# Fitting a minibinder to a Bacillota HTH cro/C1-type protein

The site on this target, an HTH cro/C1-type domain-containing protein from Bacillota, posed a problem of mixed chemistry. A helical patch of methionine, proline and valine lay between loops bearing polar groups, so a binder had to cover a nonpolar surface while accommodating neighbors normally satisfied by water.

Target sequence: MYIGDIIKAFREEHQLSQETFAAKAGLTVSEINTLEQNFQDGSSTPVPVAIRQIKGIAQAMEQPMPVIMSQIPSNQQVVVNVVAESDQPHAK

The starting binder, an 82-residue helical minibinder: PTLAERVEAKYREFEAAGLGPEYQEAYRWERAAFEVVEADLERRIRSASGEERARLENNLAILRRWFIEHIEELLEDAAARQ

Predicted complex (target, then binder):
Amino acid sequence: MYIGDIIKAFREEHQLSQETFAAKAGLTVSEINTLEQNFQDGSSTPVPVAIRQIKGIAQAMEQPMPVIMSQIPSNQQVVVNVVAESDQPHAK
Amino acid sequence: PTLAERVEAKYREFEAAGLGPEYQEAYRWERAAFEVVEADLERRIRSASGEERARLENNLAILRRWFIEHIEELLEDAAARQ
Repeated sequence: MYIGDIIKAFREEHQLSQETFAAKAGLTVSEINTLEQNFQDGSSTPVPVAIRQIKGIAQAMEQPMPVIMSQIPSNQQVVVNVVAESDQPHAK
Repeated sequence: PTLAERVEAKYREFEAAGLGPEYQEAYRWERAAFEVVEADLERRIRSASGEERARLENNLAILRRWFIEHIEELLEDAAARQ
């Protein structure tokens, strides 16, 4: 069950729109919609989720951040940020 | 120090601060969840290999950094309310 499934299940149970959930999470509606697609552009690669997004999702669900992070499958990448030029290539 | 050692140091720093019950409750709630997930990741890492192990190790590092920062935020918030 990917993070997008977790979000959608919570929204449907509490009858929240993507817009309302995004506001509660401090995220954009575009970010929530992207995560709920589960996969990148019709591929089998799960959409990566940033730590900032997990923190916001946990806030919206009133759950501890570690609990939400533990529910993400190991094949869904958790990233610090989505910028390709982060510390990866020249971090020292 | 290692991230695990930094987490332990933050436990001591927070508990030494003597903050009021609202902060203690938030801390205990988050710490309880953190420790359960930390132990689960450590267990999964021991039985994993290759890319799966690397992803789990990355997730454990991210979780530990998050918790360290979370404790720092609680301490900063408490100081701001003096």

All structures and binding outcomes here came from computation, not measurement. Each round made replacements in the template, the best design up to that point.

## Round 1: E30L and E73V

E30L with E73V was predicted to reduce affinity sharply. In the template, E30 on binder helix 2 rested against target P64, and E73 on helix 3 formed a salt bridge with target K55. Both acids became nonpolar, and the variant could not be placed reliably, leaving their separate effects unknown.

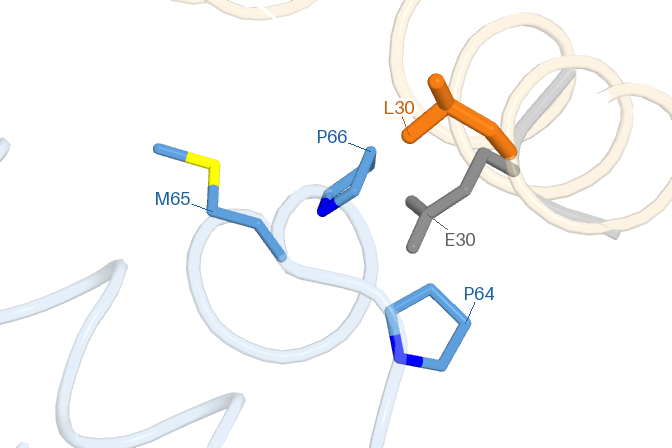
E30L overlaid on the earlier pose near P64, M65 and P66, with the old side chain gray, the new one orange and target residues blue. Only one of the repeated predictions is pictured each time, with dashes for its possible hydrogen bonds; the text follows the consensus of the predictions, so the two can differ.

## Round 2: I62A

The I62A variant was predicted to engage the target less strongly than the template did. I62, on helix 3, had nestled among target I51, M69, V78 and V80. No dependable pose emerged, probably because alanine's methyl group could not fill that hydrophobic space.

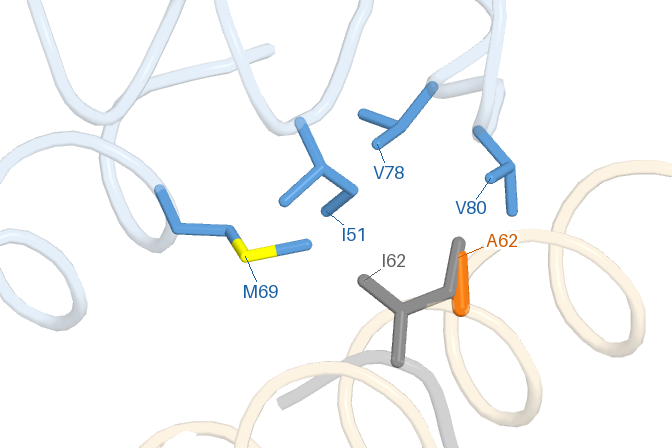
I62A beside target I51, M69, V78 and V80.

## Round 3: V37T

With V37T, the modelled interface bound worse. V37, on helix 2, had lain against target P66 and S70, and the variant's placement was uncertain. Threonine keeps valine's shape but swaps a methyl for a hydroxyl, so I suspect the cost lay in burying a polar group.

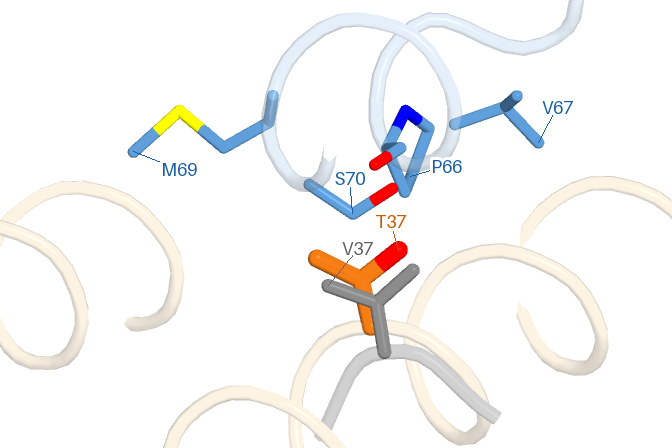
V37T with target P66, V67, M69 and S70.

## Round 4: W29R and A33G

I'd call W29R with A33G a heavy predicted loser. On helix 2, W29 had covered target Q63 and P64, while A33 sat against P64 and P66. No trustworthy complex formed. Losing the indole could have uncovered the proline, and glycine could have loosened the helix, but neither was tested alone.

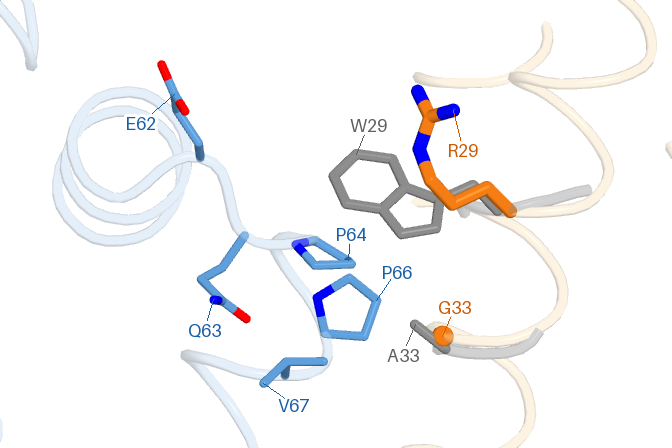
W29R and A33G superimposed on the earlier pose near target E62, Q63, P64, P66 and V67.

## Round 5: W29R and N58D

W29R with N58D was also strongly affinity-reducing in the prediction. Binder N58 had only grazed target V78, and the new pose was unreliable. Two poor results sharing W29R suggested that the tryptophan's broad face mattered, without clearing the accompanying replacements.

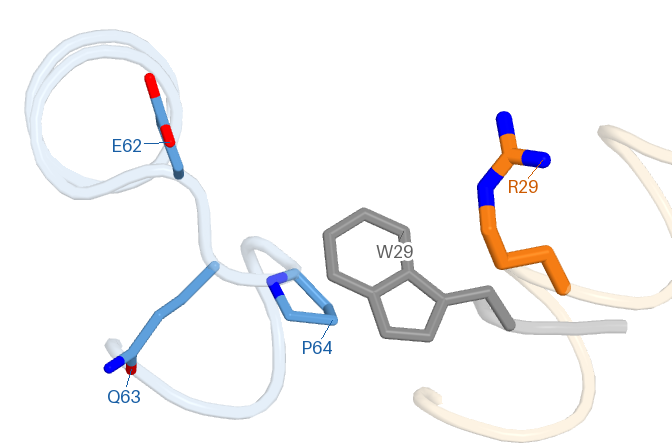
W29R beside target E62, Q63 and P64.

## Round 6: A33F and W66E

The A33F, W66E variant was computed to engage far less strongly than the template. A33 had fitted close to the target's prolines, and binder W66 had leaned on target M65 and P66. With no credible pose, crowding by phenylalanine and a carboxylate against nonpolar surface were both plausible causes.

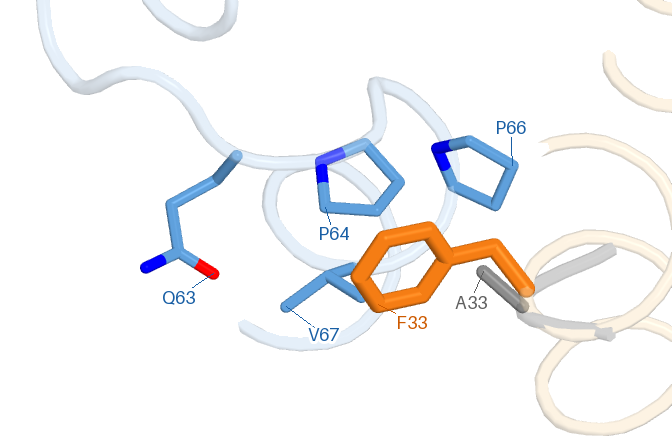
A33F laid onto the earlier pose near target Q63, P64, P66 and V67.

## Round 7: E30K and L63F

For E30K with L63F, the predicted interface bound much worse. Binder E30 had touched target P64, and L63, on helix 3, had fitted against target P66 and M69. The variant found no settled position, and I could not separate the charge reversal from the bulkier ring.

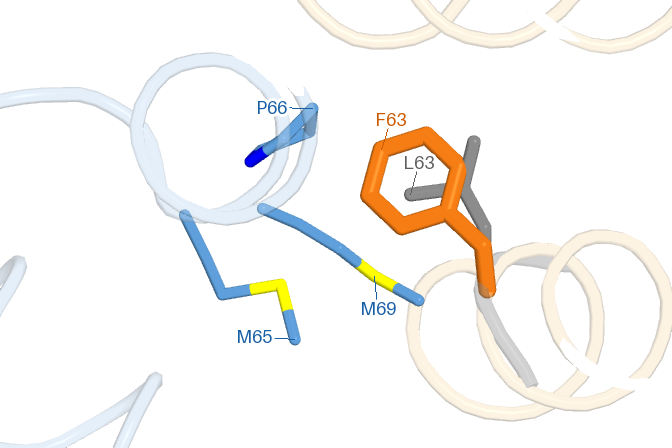
L63F overlaid on the earlier pose with target M65, P66 and M69.

## Round 8: E30M and L56T

I'd call E30M with L56T a predicted loser by a wide margin. Binder L56 had merely brushed target S74, and E30 had met P64. These modest contacts hardly explained the absence of a reliable pose, though threonine may have destabilized helix 3.

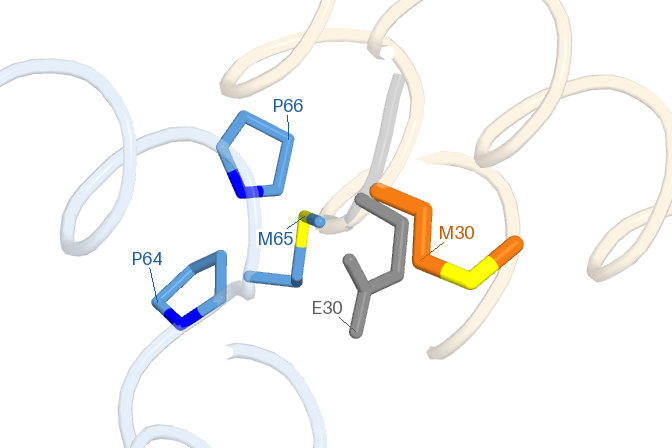
E30M superimposed on the earlier pose beside target P64, M65 and P66.

## Round 9: N59K and W66Y

N59K with W66Y was predicted to enhance affinity, and this variant became the template. Binder N59 had rested on target M69 and V78. K59 still lay against M69 and now hydrogen-bonded to the backbone of M69 and I72, as suits a long side chain ending in a donor.

Y66 kept the tryptophan's contacts with target M65 and P66, while binder E52 gained a hydrogen bond to target S74. The lysine was the tempting explanation, but the two replacements shared the result.

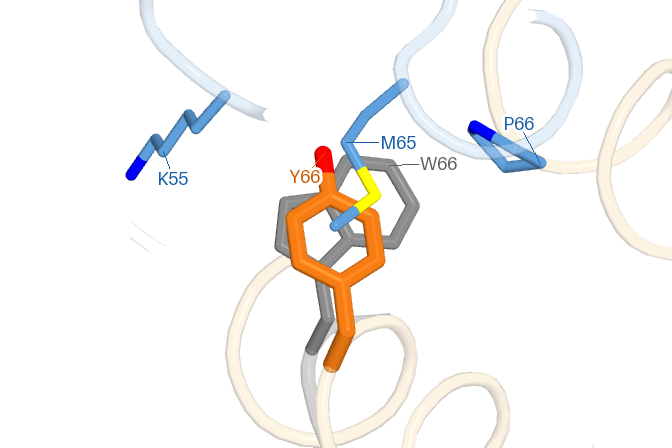
W66Y with target K55, M65 and P66.

## Round 10: I62L and E73Y

The I62L, E73Y variant was predicted to engage about as strongly as the template, and was not kept. L62 retained target I51 and V78 but traded M69 for V79, and binder N58 gained a hydrogen bond to the V78 backbone. Y73 gave up the K55 salt bridge and found no lasting partner. Either both replacements were tolerated or their effects cancelled.

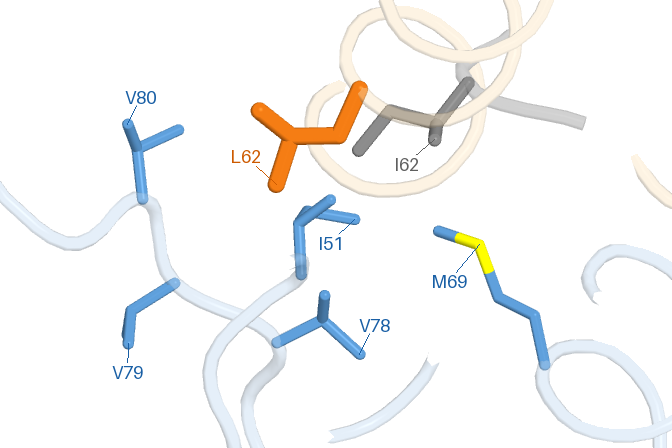
I62L among target I51, M69, V78, V79 and V80.

## Round 11: E30D and R44K

With E30D and R44K, the computed interface bound worse. The shorter D30 no longer reached target P64, and K44 lost the arginine's faint contact with target S70 and S74. Binder W29 also let go of target Q63. Charges were conserved, so reduced reach seemed the likelier cause.

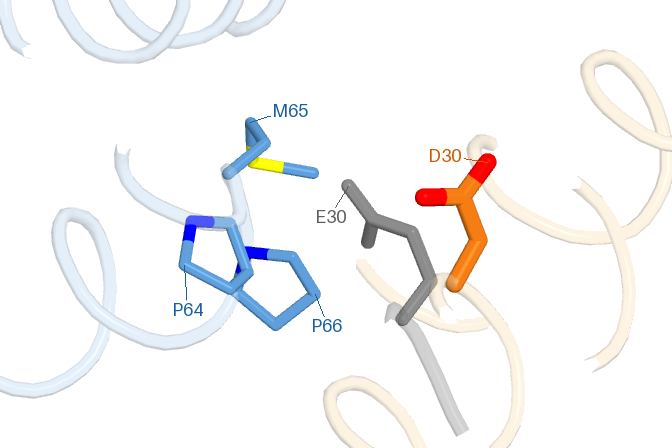
E30D near target P64, M65 and P66.

## Round 12: K59R

I'd call K59R a big predicted winner, and it became the template. Arginine kept lysine's hydrogen bonds to the backbone of target M69 and I72, added the backbone of P73 and Q76, and lay against both M69 and V78. Binder R55 also picked up contact with target N75.

Since this replacement came alone and preserved the charge, I attributed the gain to geometry. A flat guanidinium donates hydrogen bonds over a wider span than lysine's amine, which suits a loop presenting spread-out carbonyls.

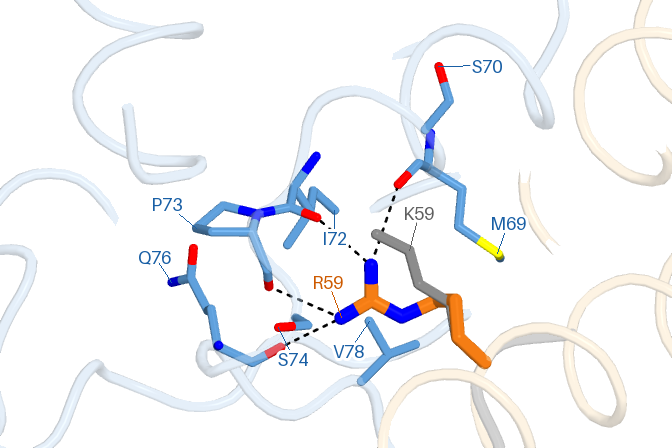
K59R with target M69, S70, I72, P73, S74, Q76 and V78.

## Round 13: E73K

E73K was roughly affinity-neutral in the prediction and was set aside. Binder E73 only skimmed target K55 in this template, and K73 made no persistent contact. Tolerance of a charge reversal suggested that this pairing contributed little.

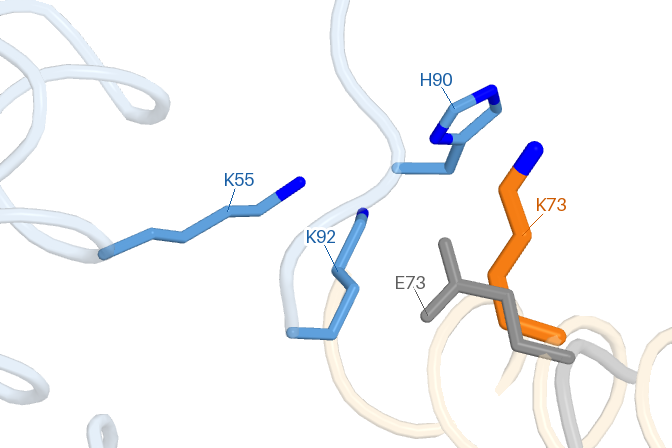
E73K with target K55, H90 and K92.

## Round 14: N58Q

The N58Q variant was predicted to engage less strongly than the template. Binder N58 had no regular target partner at this stage, and the longer glutamine just reached target V78. That slight contact did not explain the loss.

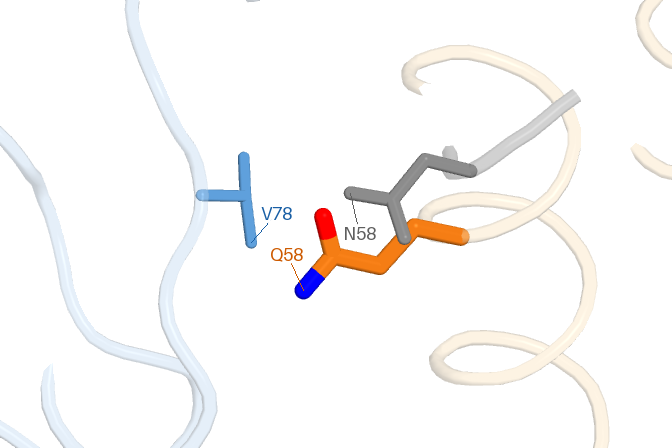
N58Q beside target V78.

## Round 15: V37S and I62K

For V37S with I62K, the modelled interface bound far worse. Binder V37 had covered target P66 and S70, and I62 had met I51, M69 and V78. No convincing pose remained. Both replacements put polar groups at hydrophobic contacts, which fitted the losses with V37T and I62A, though their shares were unknown.

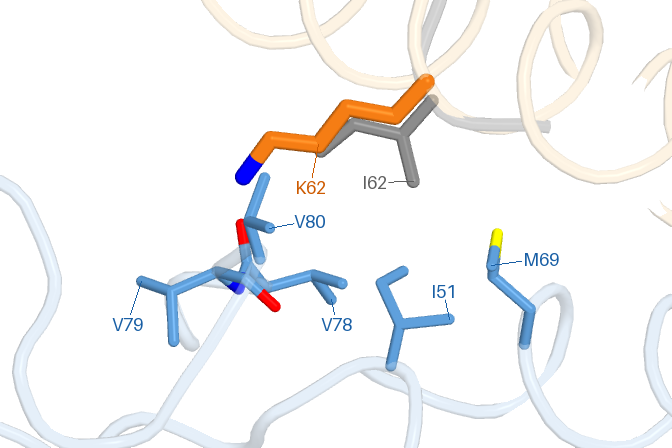
I62K laid onto the earlier pose among target I51, M69, V78, V79 and V80.

## Round 16: A32S

I'd call A32S about neutral for predicted binding, and the template stood. Neither residue at this helix 2 position held a contact with the target, so the added hydroxyl presumably had little to disturb.

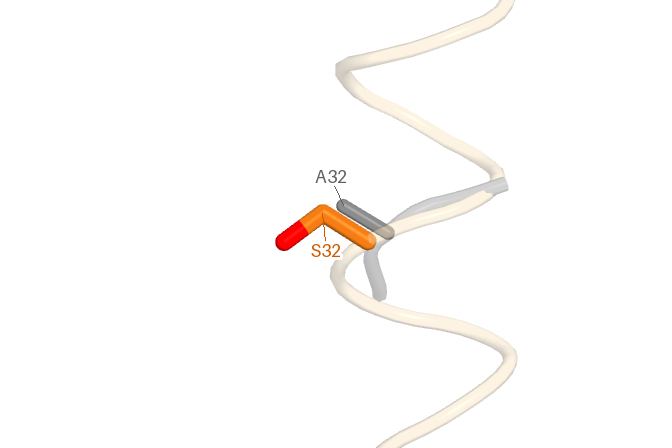
A32S, with no target residue close enough to draw.

## Round 17: Y11I and Y66V

Y11I with Y66V was an affinity-enhancing change in the prediction and was carried forward. Binder position 11, on helix 1, made no sustained target contact before or after. Y66 had leaned on target M65 and P66, whereas V66 met I51 and M65. Binder E30 shifted from target P64 to P66, and R59 lost its nonpolar contact with M69.

The smaller hydrophobe may have let the helices settle differently, although an indirect effect of Y11I could not be excluded.

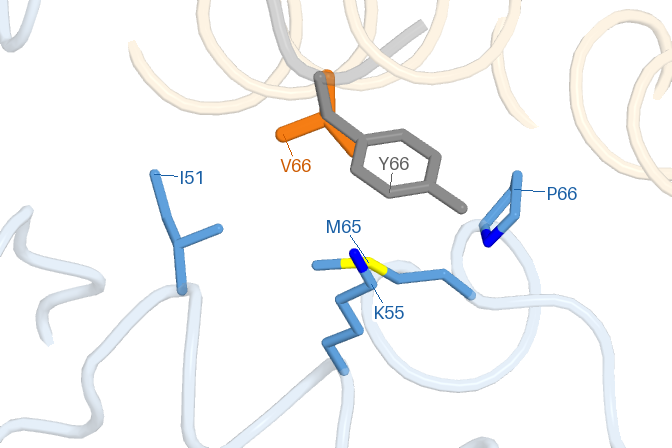
Y66V with target I51, K55, M65 and P66.

## Round 18: E52R

The E52R variant was computed to engage less strongly than the template. E52, on helix 3, had hydrogen-bonded to target S74. Arginine made no stable contact, and binder R55 lost target N75. Replacing an acceptor with a donor probably weakened the hold on this loop.

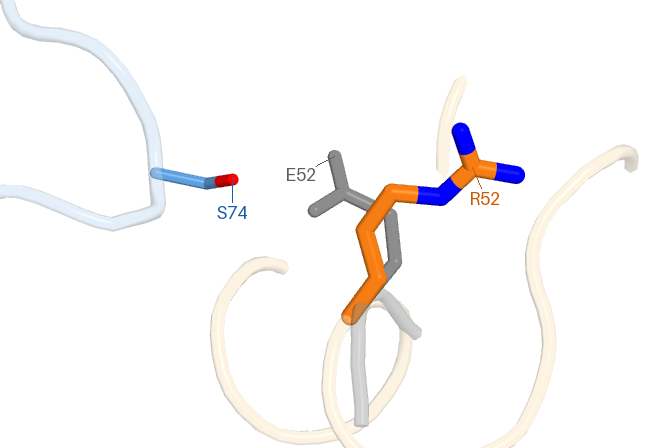
E52R beside target S74.

## The final design

The best design was the round 17 template, carrying Y11I, N59R and W66V relative to the start. Its predicted binding was far better than the starting design's, and its interface was modelled with confidence.

Final sequence: PTLAERVEAKIREFEAAGLGPEYQEAYRWERAAFEVVEADLERRIRSASGEERARLENRLAILRRVFIEHIEELLEDAAARQ

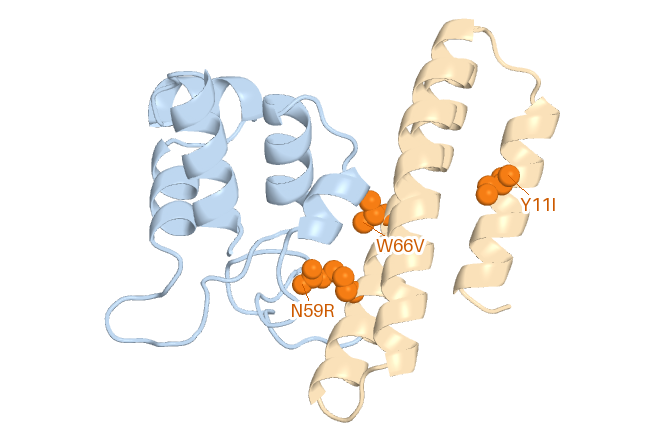
The final complex, with the target pale blue, the binder pale orange and side chains differing from the start as orange spheres.

## What this target wants from a binder

The predictions favored arginine at binder position 59 most clearly, donating hydrogen bonds to the backbone of target M69, I72, P73 and Q76. Beside it, they favored an acceptor at 52 for target S74, with binder R55 lying along S74 and N75.

The nonpolar surface was best served by a substantial aliphatic residue at binder 62, facing target I51, M69 and V78, and by valine at 37 against P66 and S70. Binder 66 accommodated tryptophan, tyrosine or valine against target M65, so an aromatic ring was not required. Binder W29, E30, A33 and L63 covered the region around target P64 and P66 and seemed worth retaining, though each was changed only in combination. Binder 32 and 73 were permissive, even though E73 formed a salt bridge with target K55 in the final model.

The predictions argued against shrinking I62 to alanine, putting polar groups on the hydrophobic patch, reversing the charge at 52 or lengthening N58 to glutamine.